Designing a minibinder for a Haloprofundus PadR domain

An aspartate stood out on one of the target's helices, its negative charge right beside a hydrophobic isoleucine. The pair belonged to a largely helical, acid-rich site on the PadR N-terminal domain-containing transcription regulator from Haloprofundus.

Target sequence: MRRNNRQTNESCVVPPEAATAITPLTGFQRDTLCVVAALDDAAPTGVVIAQTLGDIYEEEITSGRVYQNLRTLVEADLLEKRPIDGRTNAYTVTESSCDGLRAYAAWTEACVEAVGEPHPLFAI

Starting binder, 85 residues: SDDADHPNETPEEHLRRKRFHVILHMVYVSAVGDMLAAGVPRREIRALFRFYLEILALVRAGTLTYKEFKRLMKRFRAQVRRALQ

Co-folded model of the target and the binder:
């Protein structure tokens, strides 16, 4: 019996077009994007983003690494930057990044389901 | 959502709760990935998931101080390390 039912998994075997905005990102860039998305309604600053990533990794994240990657994500139209007070910028996710993250998560869940047990990440 | 459960939250309390949620989630995702790659038995992955759900419930309740959250995360990470030994 085939593991992959072509009718059931047709849209899940190939990443959806929206997910292709996410798949070329480095792990750090993807993690950064996820942090901004999760904090979106709080308008996180670069400092808040760096502190949150540092708590996740249990290490200090250099400001240069954070801002270089935030700039890359803004240039890729995955984040928008908005000045707050002339020295400080807030970051928000774009519709493209939200669609991409949602599509990427759904695709990875479908891949795990093909193994025959729910992945603990997607069980909730 | 849990935003509706906290109508009187200050902006600082809101940010703290959201930060705890994303920290917990991303630490958990990374831990499960490491455990799967290491061939950790599924029973241990399920045990970690149950601990994740306990912490998540407290995060969603909005009752954790930063000190309490850090203590829970220390225990969570210790469980991951033991499973990866």
């Amino acid at each position: 019996m085939r593991r992959n039912n072509r009718q059931t998994n047709e849209s899940c075997v190939v990443p959806p077009e929206a997910a292709t905005a996410i798949t070329p990102l480095t792990g750090f860039q993807r993690d950064t994007l996820c942090v901004v998305a999760a904090l979106d309604d709080a308008a996180p600053t670069g400092v808040v983003i760096a502190q949150t990533l540092g708590d996740i990794y249990e290490e200090e994240i250099t400001s240069g690494r954070v801002y270089q990657n935030l700039r890359t994500l803004v240039e890729a139209d995955l984040l928008e930057k908005r000045p707050i007070d002339g020295r400080t910028n807030a970051y928000t996710v774009t519709e493209s990044s939200c669609d991409g993250l949602r599509a990427y998560a759904a695709w990875t869940e479908a891949c795990v389901e093909a193994v025959g047990e729910p992945h603990p990440l997607f069980a909730i | 959502s849990d935003d509706a459960d906290h109508p009187n939250e200050t902006p600082e309390e809101h940010l703290r709760r959201k930060r705890f949620h994303v920290i917990l989630h991303m630490v958990y995702v990374s831990a499960v990935g490491d455990m799967l790659a290491a061939g950790v038995p599924r029973r241990e992955i399920r045990a970690l998931f149950r601990f994740y759900l306990e912490i998540l419930a407290l995060v969603r309740a909005g009752t954790l101080t930063y000190k309490e959250f850090k203590r829970l995360m220390k225990r969570f990470r210790a469980q991951v390390r033991r499973a990866l030994q």

That aspartate was target D55, and its neighbour was target I56. The binder met the site mainly with its first helix, with further contacts from its second and third. Every structure and every effect on binding described here was a computational judgement of a modelled interface, and none was measured. Each round edited the current lead, meaning the best design up to that point, and was compared with it.

1. The edits were L36R/E44H. Binder L36, on the first helix, rested against target H119, while E44, on the second, had no stable partner. In short, binding was predicted to be about unchanged, and the starting design remained the current lead. Neither R36 nor H44 made a lasting contact with the target. The leucine's contact with H119 therefore looked dispensable, at least with this pair of replacements.

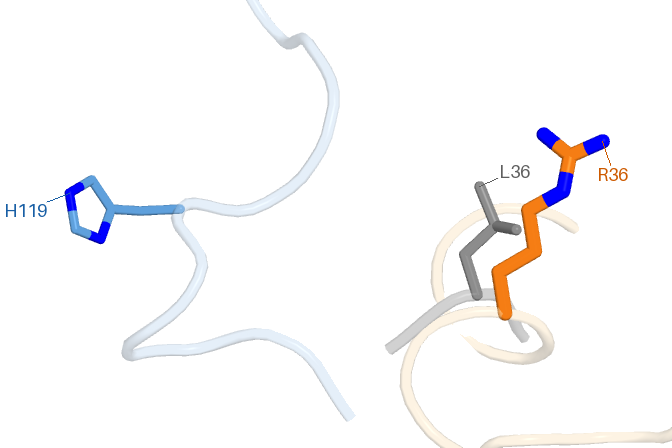
The L36R edit near target H119, with the old side chain in gray, the new one in orange and target residues in blue. Each close-up shows one of several predicted models, with close polar atoms joined by dashes; the text goes by what most predictions agree on, which may be fewer bonds.

2. Next came R42E/F49Y, both on the binder's second helix. R42 had formed a salt bridge with target E117, and F49 had leaned on target I124. Predicted affinity rose above that of the current lead, and both edits were carried forward. Neither E42 nor Y49 held a steady contact, so the design improved while giving up interactions. The contacts did not explain the gain, and neither edit could be credited alone.

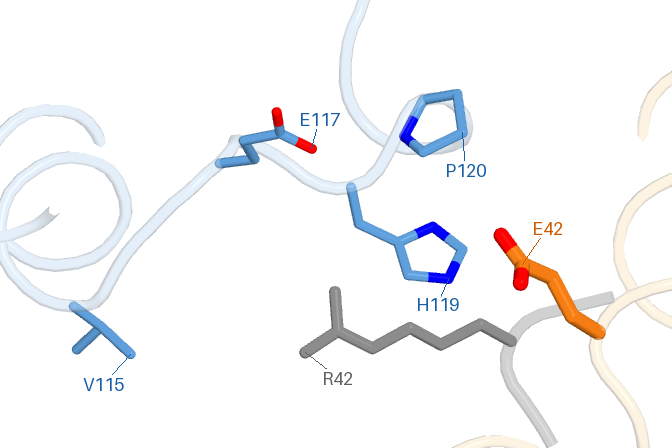
The R42E edit with target V115, E117, H119 and P120.

3. V22A shortened a side chain on the binder's first helix that had nestled against target V35 and A38. The variant seemed, by prediction, to bind less strongly than the current lead and was dropped. A22 only grazed target A38, although binder M26 picked up a contact with target V35. Alanine lacks valine's branching methyl groups, so it probably left this small hydrophobic patch underfilled.

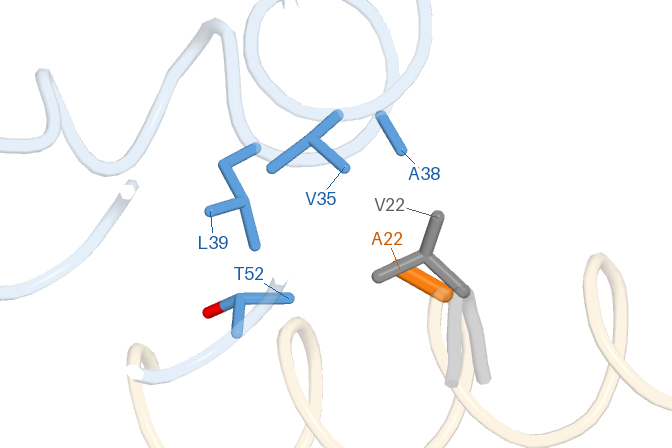
The V22A edit with target V35, A38, L39 and T52.

4. This round combined L15F/R77K. Binder L15, on the first helix, lay against target A42 and V48. R77, on the third, made a hydrogen bond to the backbone of target D55 and a salt bridge with target E58. The short version was that binding was likely much worse, and the edits were discarded. The model could not place the variant with confidence. A rigid aromatic ring may have crowded the leucine's space, or lysine may have failed to span both partners as arginine's broad guanidinium group did.

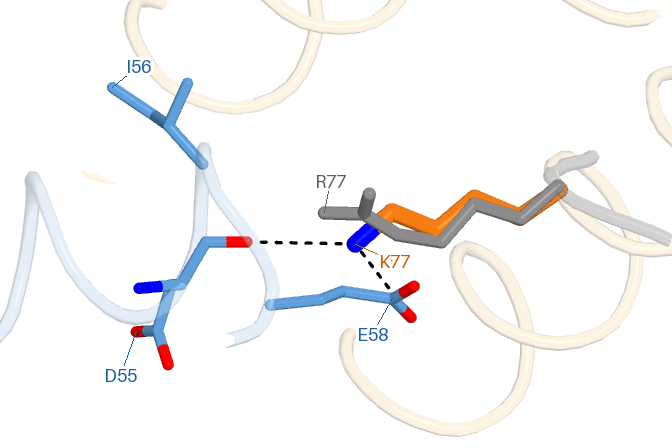
The R77K edit with target D55, I56 and E58.

5. I23N changed a residue in the middle of the binder's contact face, where the isoleucine had fitted against target T52, D55 and I56. Computed affinity fell far below that of the current lead, which was retained. N23 kept only the contact with I56, and the binder shifted on the target. A polar amide is costly to pull out of water and replaces little of isoleucine's hydrocarbon surface, which probably explained the loss.

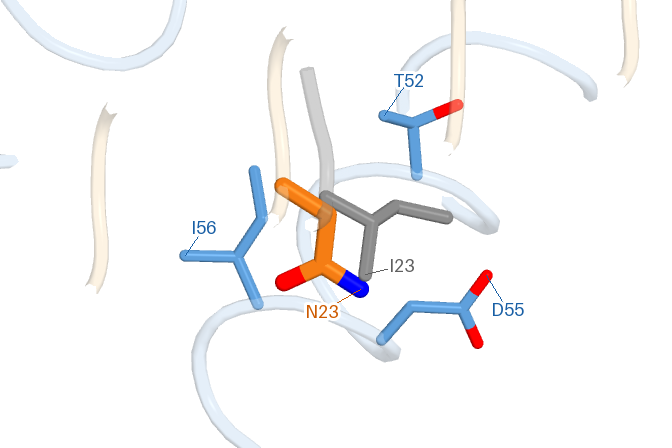
The I23N edit with target T52, D55 and I56.

6. The edits were L15F/L36R. Binder L15 sat against target A42 and V48, while L36 only brushed target H119. This variant was predicted to bind far less strongly than the current lead and was set aside. No reliable arrangement of the complex emerged. Since L36R had been tolerated in round 1 and L15F was shared with round 4, suspicion fell on the phenylalanine, perhaps too bulky for this spot, though it was never tested alone.

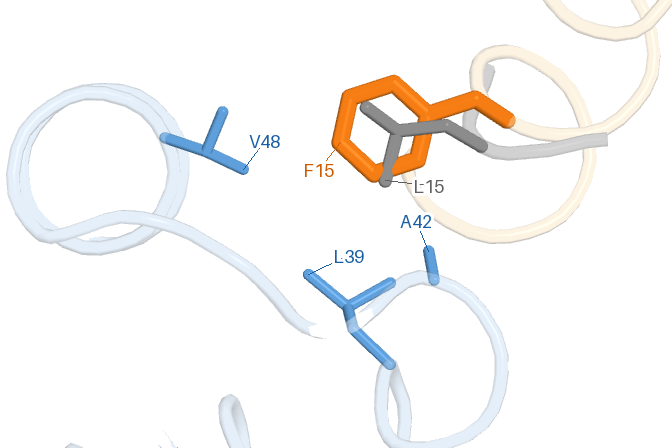
The L15F edit with target L39, A42 and V48.

7. D3E/R81H altered both ends of the binder. D3, in the opening loop, lay near the like charge of target D41, and R81, on the third helix, had no regular partner. The modelled verdict was no real change in binding, so the current lead stayed. Neither new residue engaged the target steadily, while binder M26 gained a contact with target C34. Easing the apparent repulsion brought no evident benefit, perhaps because a loop exposed to water can readily avoid a nearby charge.

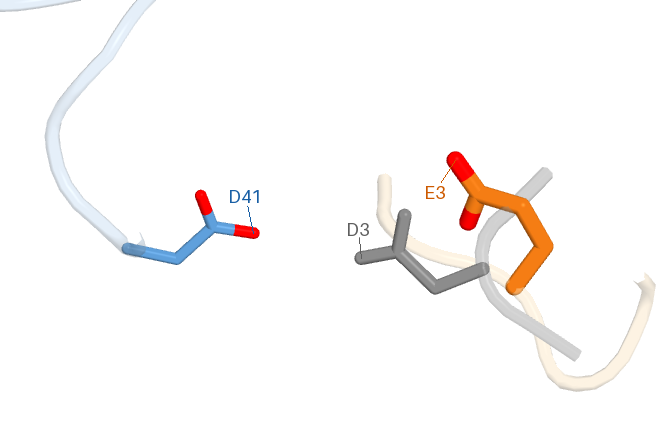
The D3E edit with target D41.

8. S30D/Y49R put an acid on the binder's first helix and a base on its second. Neither S30 nor Y49 had been in steady contact with the target. Expected affinity stood above that of the current lead, and both edits were kept alongside R42E. D30 and R49 also lacked stable target partners, so direct contacts offered no explanation. An effect on the binder's own helices or on longer-range electrostatics was possible, but the two edits could not be separated.

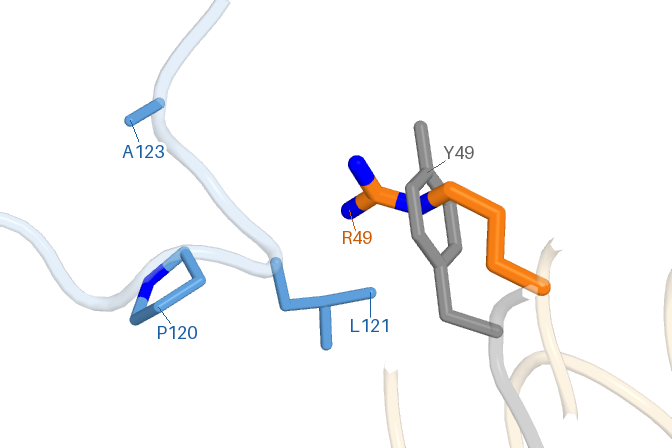
The Y49R edit with target P120, L121 and A123.

9. The next pair was R19Y/E42Y. Binder R19, on the first helix, lay along target L39, donated a hydrogen bond to target T52 and formed a salt bridge with target D55. Binder E42 had no steady contact. The variant appeared in the model to bind much more weakly than the current lead and was not kept. Its position on the target was uncertain. Tyrosine has neither arginine's charge nor its flexibility, making R19Y the likelier cause, although E42Y could have contributed.

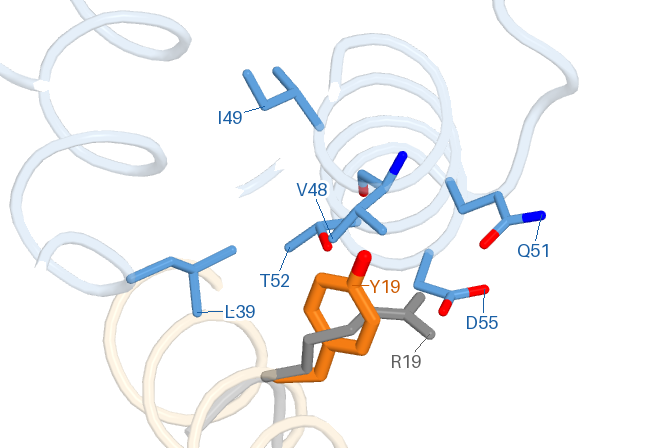
The R19Y variant laid onto the earlier design's pose, with target L39, V48, Q51, T52 and D55.

10. L36N was a single edit to the binder leucine that rested on target H119. Put briefly, the prediction was worse binding, and the current lead held. N36 made no lasting target contact. That alone was an incomplete explanation, because R36 had lost the same contact in round 1 without evident cost. Asparagine suits a helix less well than leucine or arginine, so it may also have unsettled this stretch of the binder.

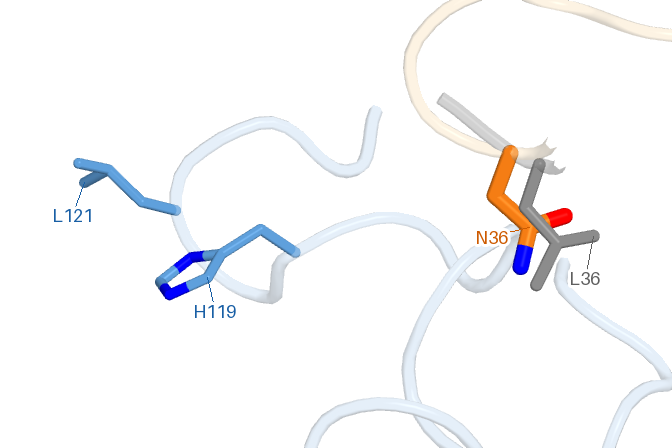
The L36N edit with target H119 and L121.

11. M26I replaced a methionine on the binder's first helix that reached target D31, C34 and I56. Predicted affinity came out above that of the current lead, and the edit was adopted. I26 still met D31 and I56, but no longer C34. Elsewhere, binder L36 loosened from target H119, and binder D30 came near the like charge of target D31. These changes did not account for the gain. One possibility was that isoleucine, being less flexible than methionine, gave up less freedom on settling against I56.

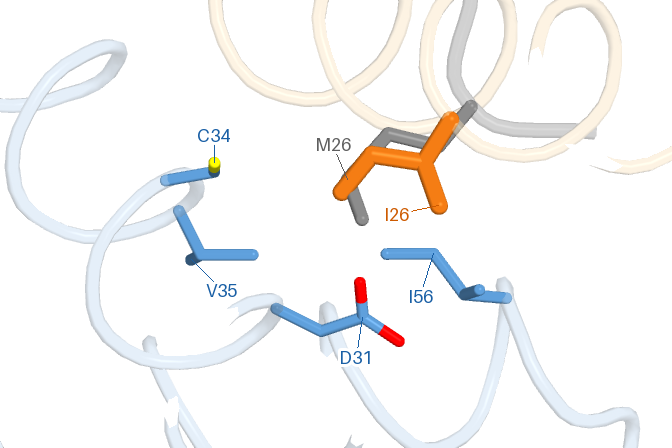
The M26I edit with target D31, C34, V35 and I56.

12. The edits were L15Q/E42L. Binder L15 now sat against target L39 and V48, while E42 remained without a partner. The computation suggested far weaker binding than for the current lead, and neither edit was kept. Q15 merely skimmed target L39, A42 and V48, and binder L42 found no steady contact. Placing a polar amide on a hydrophobic patch was the more plausible cause, though the accompanying edit left some doubt.

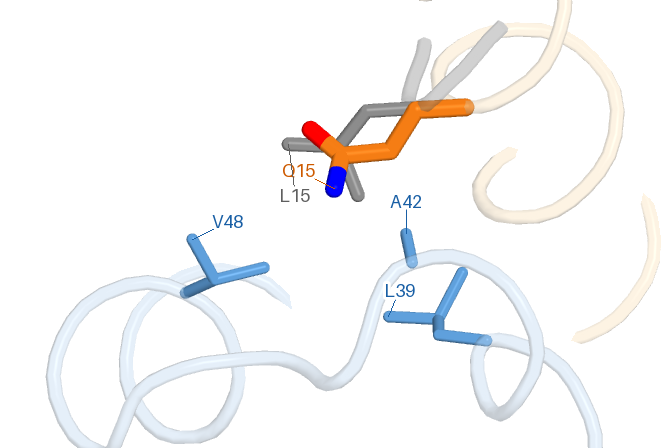
The L15Q edit with target L39, A42 and V48.

13. R19I/L36R changed two positions on the binder's first helix. R19 lay along target L39 and Q51, made hydrogen bonds to the Q51 backbone and to T52, and paired with D55. Binder L36 only skirted target H119. The short answer was a large predicted loss of binding, leaving the current lead in place. I19 retained just the L39 contact, and R36 had no stable partner. The binder shifted, its L15 leaving target L39 and its I26 leaving target D31. With L36R tolerated earlier, the loss of R19's polar network was the probable cause.

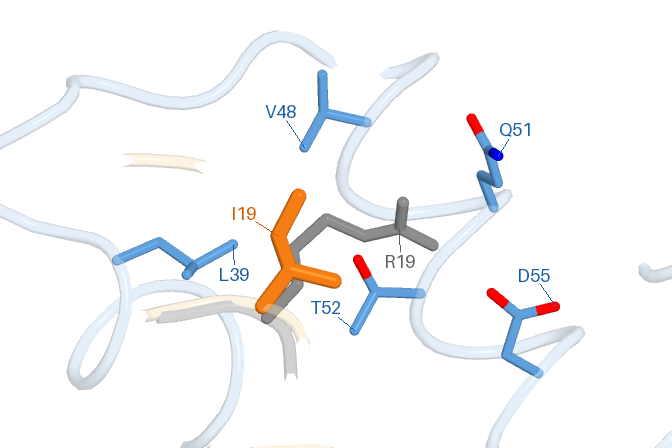
The R19I edit with target L39, V48, Q51, T52 and D55.

14. This round tried I26V/I45T. Binder I26 touched target D31 and I56, while I45, on the second helix, had no steady contact. Modelled affinity lay below that of the current lead, so the pair was dropped. V26 kept I56 but lost D31, and T45 grazed target P120. Binder Y28 gained a hydrogen bond to the P120 backbone, and binder V29 and L36 met target L121 and H119, respectively. These peripheral gains did not compensate. Valine may have been too short, though I45T could also have mattered.

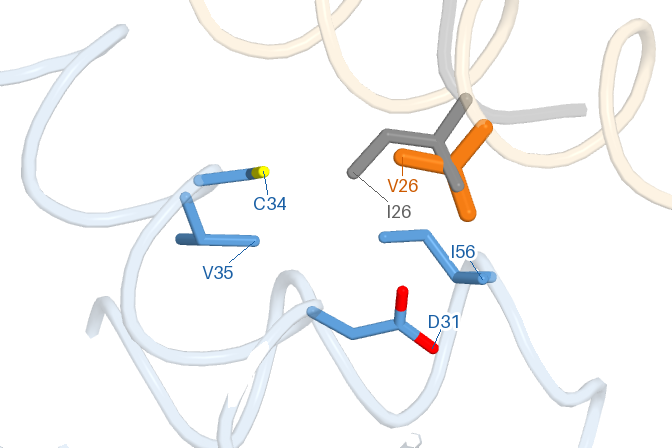
The I26V edit with target D31, C34, V35 and I56.

15. L15N/K18R altered positions about a turn apart on the binder's first helix. L15 lay against target L39 and V48, and K18 lightly touched target A38, L39 and D41. The variant was expected to bind much less strongly than the current lead and went no further. R18 gained a salt bridge with target D41 and a hydrogen bond to the backbone of target A38. However, N15 only brushed target A42, the binder moved, and its H14 stopped resting against D41. The new polar bonds probably could not repay the lost hydrophobic fit.

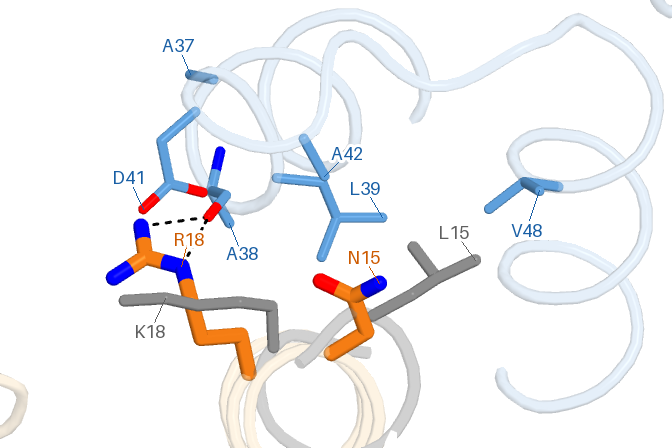
The K18R and L15N edits with target A38, L39, D41, A42 and V48.

16. I23R replaced the binder isoleucine seated against target T52, D55 and I56. In a few words, the model forecast far worse binding, and the current lead was unchanged. The variant found no dependable placement. A positive charge near target D55 might have looked attractive, but binder R19 already paired with that acid. Together with I23N, the result suggested that this position needed a compact hydrophobic side chain.

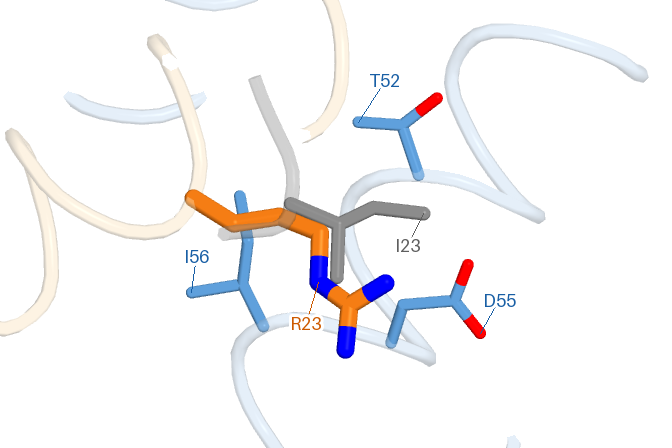
The I23R edit with target T52, D55 and I56.

17. V27W enlarged a residue on the binder's first helix that had rested against target I56. Computed affinity stood well below that of the current lead, a large loss, and valine was retained. W27 touched target I56 and E58 and made a hydrogen bond to the I56 backbone. Yet the binder shifted, and its R77 lost the hydrogen bonds to the backbone of target D55 and I56. The large indole ring apparently made its own contacts by disrupting an arrangement that was worth more.

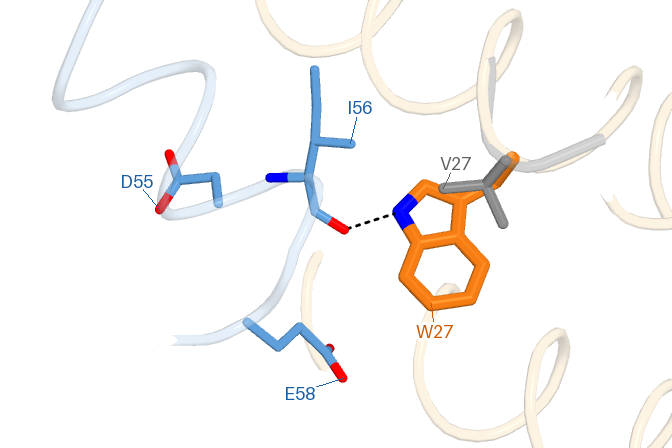
The V27W edit, with the old binder laid onto the new pose, beside target D55, I56 and E58.

18. The edits were R19M/L36Q. Binder R19 spanned target L39, Q51, T52 and D55, while L36 made only glancing contact with target H119. By prediction, the variant bound less strongly than the current lead, and it was not taken forward. M19 lay against L39, Q51 and T52 without the hydrogen bonds or salt bridge, and Q36 had no steady partner. The loss was milder than with tyrosine or isoleucine at position 19, perhaps because methionine mimicked arginine's flexible stem. Each variant carried a second edit, so that comparison was tentative.

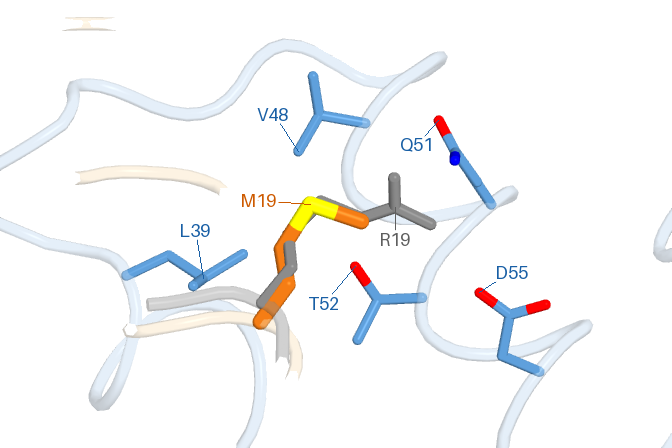
The R19M edit with target L39, V48, Q51, T52 and D55.

19. I23P put proline into the binder's first helix, where isoleucine had contacted target T52, D55 and I56. The upshot was much worse predicted binding, and the edit was rejected. The model gave no trustworthy placement. Proline lacks the backbone hydrogen that helical bonding requires, so it probably distorted the main contact helix as well as removing isoleucine's fit.

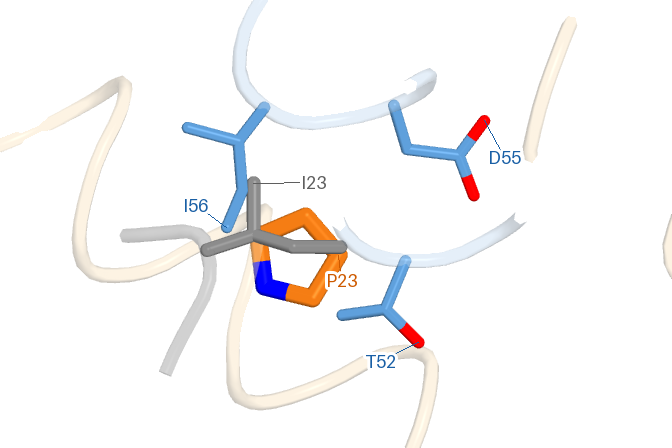
The I23P edit with target T52, D55 and I56.

The best design overall came from round 11 and carried M26I/S30D/R42E/F49R relative to the start. It was predicted to bind far better than the starting design, with a confidently modelled interface.

Final sequence: SDDADHPNETPEEHLRRKRFHVILHIVYVDAVGDMLAAGVPEREIRALRRFYLEILALVRAGTLTYKEFKRLMKRFRAQVRRALQ

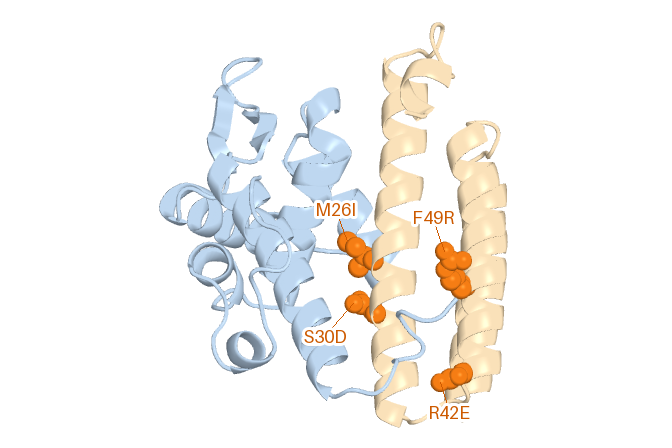
The whole final complex, with the target in pale blue, the binder in pale orange and side chains that differ from the start as orange spheres.

The predictions favored a row of medium-sized hydrophobic side chains along the binder's first helix: L15 against target L39 and V48, V22 against target V35 and A38, I23 against target T52, D55 and I56, and I26 and V27 beside target I56. They also favored arginine at binder position 19, where a long stem and charged tip could engage target L39, Q51, T52 and D55 together. Binder R77 appeared worth preserving for its bonds to the target backbone and E58, though it was never edited alone, and the unedited binder H14 supplied a hydrogen bond to target D41. The edits retained at binder positions 30, 42 and 49 came in pairs and had no clear explanation in the contacts.

The predictions disfavored shrinking binder V22, placing asparagine, arginine or proline at 23, tryptophan at 27, or asparagine at 36. Paired edits also argued against aromatic or polar residues at 15 and against removing the charge at 19. Above all, the models favored keeping the first helix snugly seated, since new contacts did not make up for disturbing that fit.